# Shaping a minibinder against a sulfur carrier protein

The target was the molybdopterin synthase sulfur carrier subunit from Thalassotalea.

Target sequence: MAETITIKFFASLREQLDCQDLTLELTQEMKSVQDVKLAIVKRHPNWADALEQSKLLSAVNHNMVSSDHAIAPNDEIAFFPPVTGG

Starting binder: GPSYRSFVIPYLALERDSDEALAPYGEGADLYRLLLKHPKVRAGIREFIRNAERRGDYDAAMVIDVSNDGQTYTLILNHKLVTVTRAEVEAAAQ

All structures and binding outcomes described here were computed, not measured in experiments.

## The binder's strands and adjoining loops

The first variant carried L81→S. Binder residue L81 rested against target A59, H62 and F80 and shared a backbone hydrogen bond with H62. In the calculations, the change appeared to compromise binding, so the starting design remained the reference, the best design so far. The variant could not be placed reliably on the target, probably because small, polar serine could not cover this largely nonpolar patch.

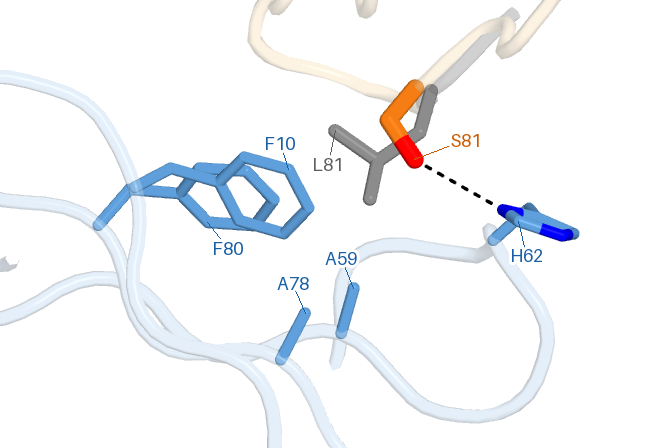
Binder L81→S beside target F10, A59, H62, A78 and F80, with the old side chain gray, the new one orange and the target's residues blue. Each close-up shows one of several predicted models, with close polar atoms joined by dashes; the text follows the consensus of the predictions, so the two can differ.

The next variant combined A61→W and K80→L. Binder A61 lay against target T84, while K80 only brushed target H62, N63 and M64. Here the pair lowered predicted binding and was dropped. No dependable complex emerged. Tryptophan may have crowded the target's C-terminal tail, although either change could have been responsible.

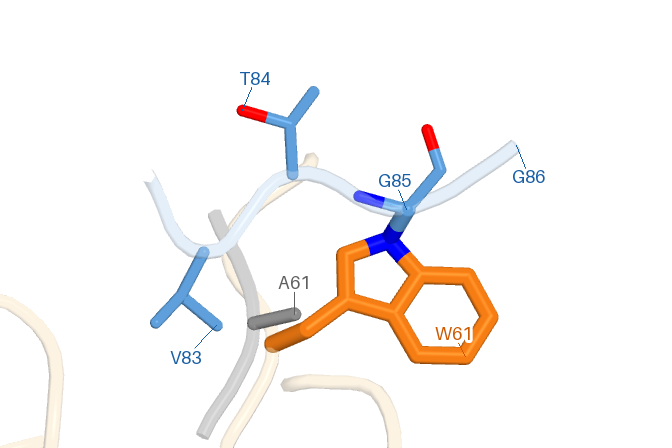
Binder A61→W beside target V83, T84, G85 and G86.

R5→Q and N78→W altered a strand residue whose backbone bonded to target R14 and a loop residue that grazed target M64. Grafting them onto the reference left its modelled grip unchanged, and they were not kept. Both contacts persisted, as might be expected of a bond made by the main chain and a touch at the periphery.

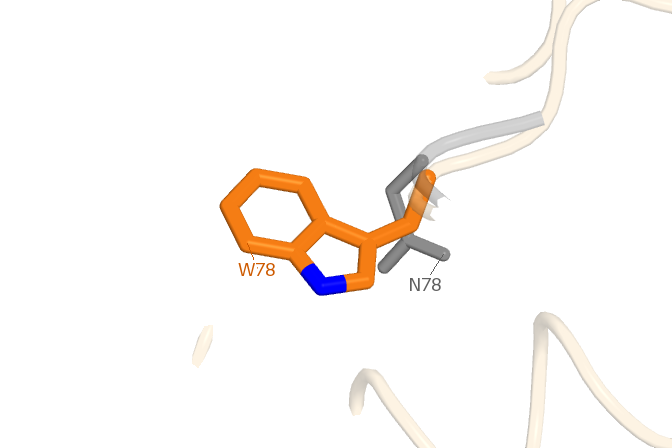
Binder N78→W, with no target residue near enough to draw.

A60→Q, T74→M, N78→I and H79→W came together. Binder T74 sat against target F10, A60 skimmed target G85, and N78 and H79 skimmed target M64. Incorporating the set was predicted to reduce affinity, and the reference stood. The binding arrangement became uncertain, leaving no way to assign the loss to one change.

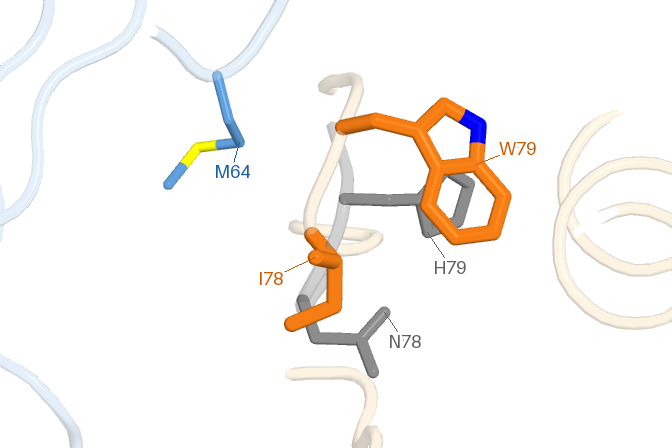
Binder H79→W and N78→I beside target M64.

V63→D and S67→F replaced a strand valine that leaned on target V83 and a loop serine at the fringe of target R14 and Q20. In the model, the pair appeared to weaken binding and was set aside. No clear placement was found. A carboxylate against nonpolar V83 was a plausible penalty, but the bulky phenylalanine may also have contributed.

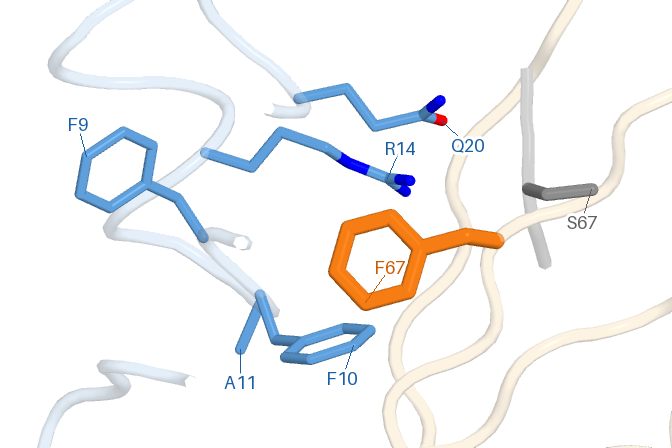
Binder S67→F, laid onto the earlier design's pose, with target F9, F10, A11, R14 and Q20.

Another variant carried D59→L, A61→Q, N68→L and I76→L. Binder D59 shared a backbone hydrogen bond with target G85, and A61 met target T84. N68 touched target Q20 and bonded to it through the backbone, while I76 lay against target F10 and F80. Here the changes lowered computed binding, and none was retained. With the complex poorly defined and several sites altered, the cause remained open.

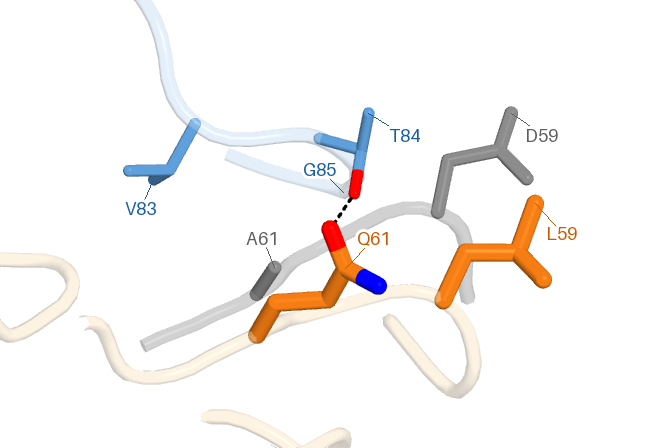
Binder D59→L and A61→Q beside target V83, T84 and G85.

## The target's tail and the loop around M64

V63→A, made alone, shortened the binder side chain facing target V83. Grafting it onto the reference greatly improved its predicted grip, and this variant became the reference. A63 still touched V83, and binder I76 now reached that residue too, while binder Y4 lost its packing with target R14 and binder P10 with target G85. The smaller nonpolar side chain probably allowed V83 to settle closer to the binder's sheet.

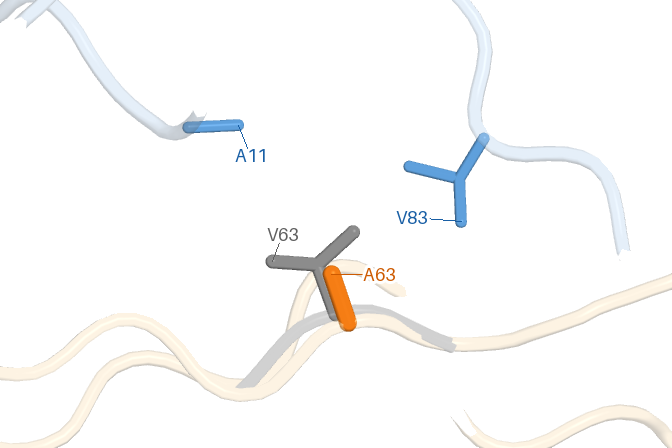
Binder V63→A beside target A11 and V83.

N78→S and H79→K changed neighboring loop residues that had only glancing contact with target M64. Incorporating them was predicted to boost affinity, and both were carried forward. S78 remained marginal, but K79 formed a backbone-to-backbone hydrogen bond with M64. Since that bond did not use the lysine's charge, a shift in loop shape was a likely explanation, to which either change could have contributed.

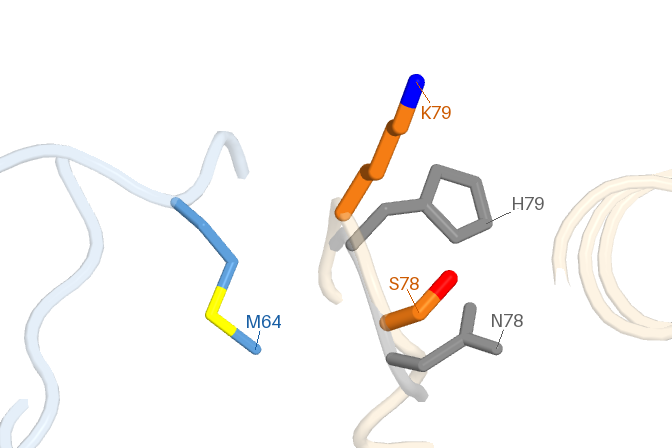
Binder H79→K and N78→S beside target M64.

R5→N and P10→Q lay in the binder's first strand, where R5 now only brushed target R14 and P10 only brushed target G85. In the calculations, the pair appeared to be neutral and was not adopted. N5 stayed at the edge of R14, while Q10 settled against G85. Closer contact with the tail was apparently not enough in this combination.

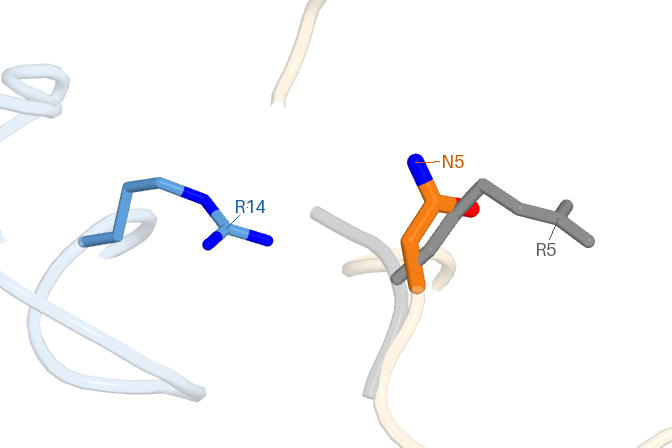
Binder R5→N beside target R14.

A61→E and K80→L replaced the alanine against target T84 and the lysine skirting target H62, N63 and M64. Here the changes sharply lowered predicted binding, and the reference held. The variant had no reliable bound structure. Glutamate may have been too large or too costly to bury beside the tail, but K80→L had also accompanied the loss with A61→W and could not be excluded.

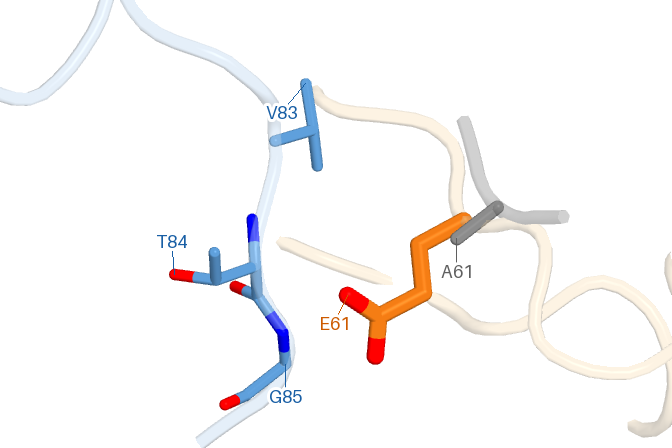
Binder A61→E beside target V83, T84 and G85.

V8→A and P10→D altered a valine resting on target V83 and the proline that grazed target G85. Grafting them onto the reference improved its modelled grip, and both were kept. A8 made only light contact with target V83, T84 and G85, whereas D10 lay against G85 and hydrogen-bonded to the backbone of target G86. Extra room for the tail, the new polar contact or both may have helped.

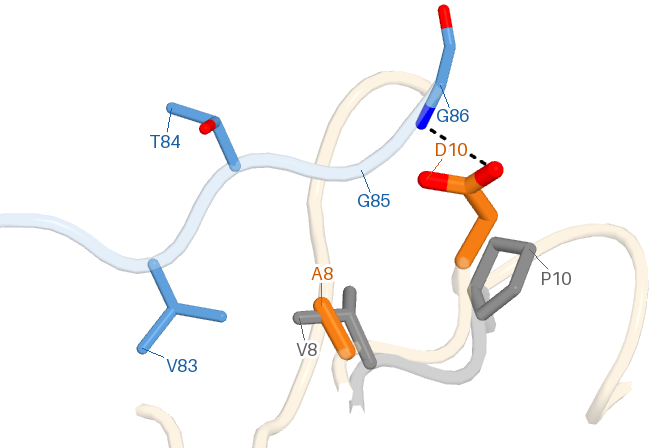
Binder V8→A and P10→D beside target V83, T84, G85 and G86.

## The helices outside the contact surface

L12→A trimmed a residue in the binder's first helix that had no lasting contact with the target. Incorporating it was not expected to alter affinity, and the reference stayed. A12 likewise made no steady contact. Binder D10 lost its hold on target G85 and G86, and binder A61 its packing with target T84, suggesting that those contacts contributed little in this setting.

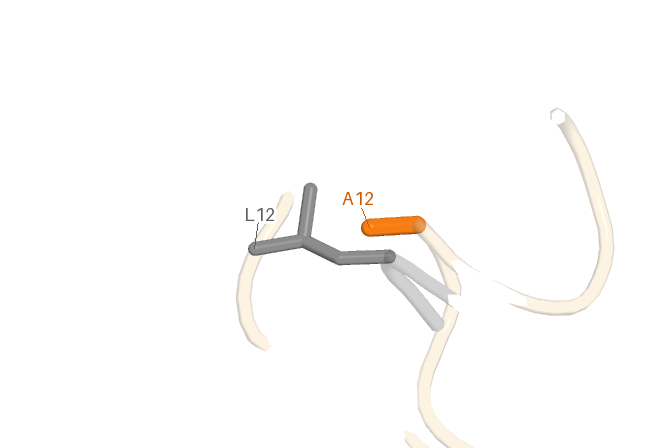
Binder L12→A, with no target residue close enough to show.

L12→A was then combined with D30→R, R46→E and N51→E, all at helical positions without steady target contact. In the model, the set appeared to boost binding, and it entered the reference. None of the new residues engaged the target, and binder A61 lost its packing with target T84, so the contacts did not explain the gain. An indirect effect on the fold or its charge was possible.

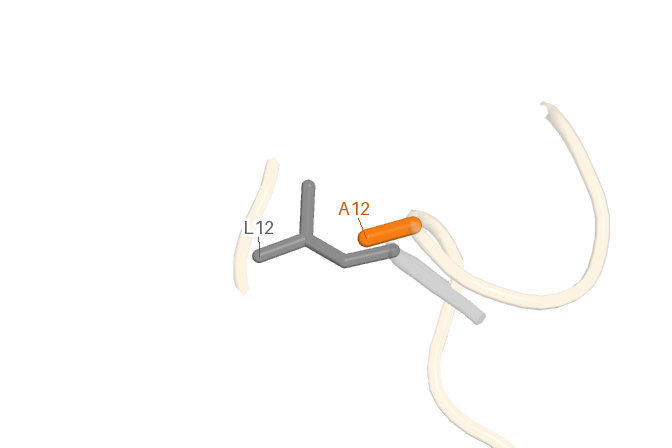
Binder L12→A in the combined variant, with no target residue near enough to draw.

## The sheet face and the target's R14

D65→P and L81→A were made together. Binder D65 lay against target F10, hydrogen-bonded to the backbone of target A11 and formed a salt bridge with target R14. L81 covered target A59, H62 and F80 and bonded to the H62 backbone. Here the pair greatly lowered computed binding and was discarded. No trustworthy complex was obtained. Proline removed the charge and may have distorted the strand, while alanine probably left the nonpolar patch underfilled.

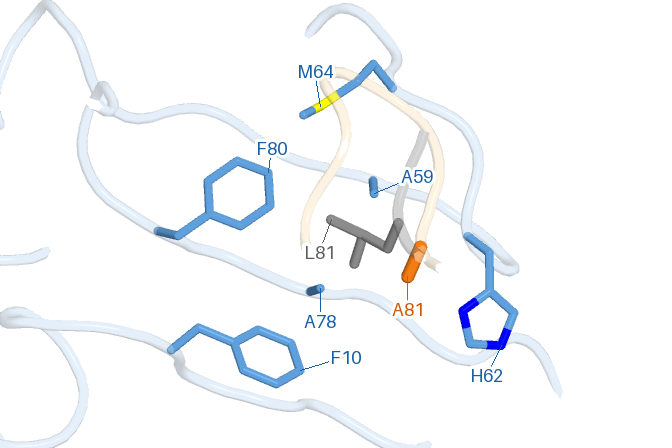
Binder L81→A, laid onto the earlier design's pose, with target F10, A59, H62, M64, A78 and F80.

A63→V and S78→N restored the starting residues where alanine touched target V83 and serine skimmed target M64. Grafting them onto the reference markedly loosened its predicted grip, so A63 and S78 stayed. The restored residues kept those contacts and binder N68 gained a hydrogen bond to target R14, but binder I76 lost target V83. This mirrored V63→A and suggested that valine held the tail away, although position 78 may have shared in the effect.

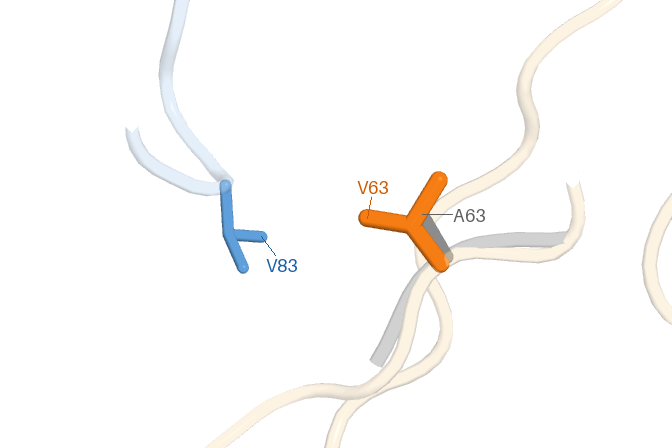
Binder A63→V beside target V83.

A61→V and L81→I introduced β-branched side chains. Binder A61 by now only grazed target V83, T84 and G85, while L81 still met target A59, H62 and F80. Incorporating the pair was predicted to reduce affinity greatly, and neither was kept. V61 pressed against target V83, which binder I76 lost. I81 retained F80 and H62, including the backbone bond, but no longer reached A59, and binder N68 gained a hydrogen bond to target R14. Crowding of the tail, a poorer fit at position 81 or both could explain the loss.

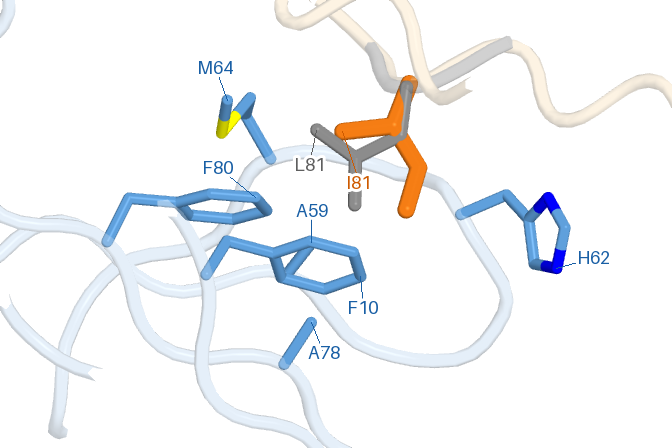
Binder L81→I beside target F10, A59, H62, M64, A78 and F80.

D65→V, on its own, replaced the aspartate that engaged target F10, A11 and R14. In the calculations, it appeared to compromise binding severely, and D65 was retained. The binder's position on the target became uncertain. A valine side chain can form neither a salt bridge nor a hydrogen bond, so the aspartate's polar interactions were probably central.

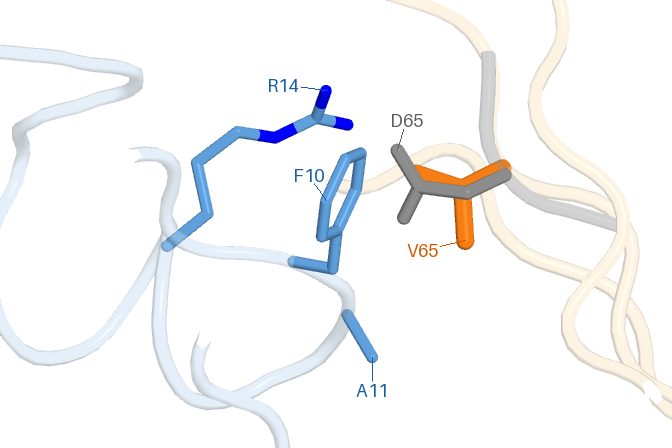
Binder D65→V beside target F10, A11 and R14.

N68→D put a charge on the loop residue that touched target Q20 and bonded to it through the backbone. Here the change lowered predicted binding and was not adopted. D68 preserved the Q20 contacts and added a salt bridge to target R14, so the contacts alone did not account for the decline. The new carboxylate may have competed with binder D65 for the same arginine.

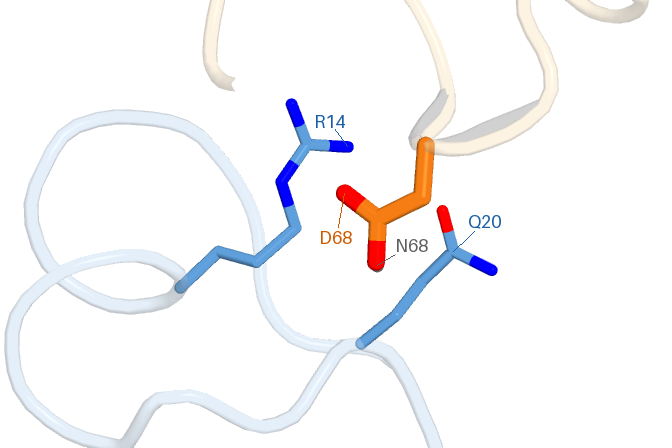
Binder N68→D beside target R14 and Q20.

## The whole interface

The best design carried V8→A, P10→D, L12→A, D30→R, R46→E, N51→E, V63→A, N78→S and H79→K. It was predicted to bind far better than the starting design, with a confidently modelled interface.

Final binder: GPSYRSFAIDYAALERDSDEALAPYGEGARLYRLLLKHPKVRAGIEEFIREAERRGDYDAAMAIDVSNDGQTYTLILSKKLVTVTRAEVEAAAQ

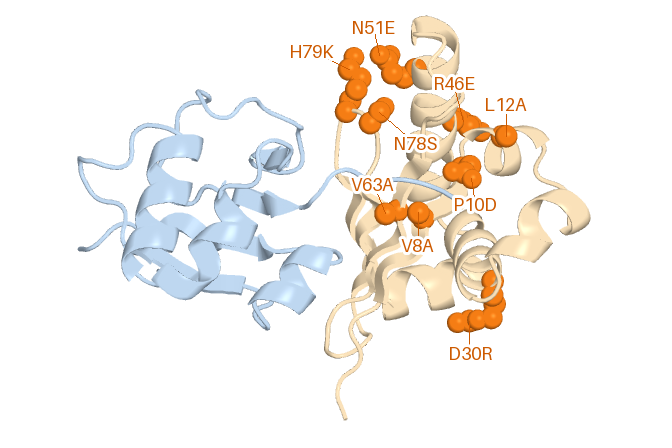
The final complex, with the target pale blue, the binder pale orange and side chains that differ from the start as orange spheres.

The predictions favored a binder with aspartate at position 65, pairing with target R14 and the backbone of target A11, and leucine at 81, covering target A59, H62 and F80. They also favored alanine at 63, which seemed to leave room for target V83 to reach binder I76. Around these positions, binder T74 met target F10, I76 met target F80, Y4 met target R14, E15 and D18, and a neutral N68 met target Q20. S78 with K79, whose backbone bonded to target M64, and A8 with D10, beside the target's tail, were favored as pairs.

The predictions disfavored valine at binder positions 63 or 65, serine at 81 and an added negative charge at 68. Every variant with a larger residue at 61, or with alanine or isoleucine at 81, also fared worse, though always alongside other changes. Overall, they favored keeping the salt bridge from D65, filling the patch around target F80 and using small side chains around target V83.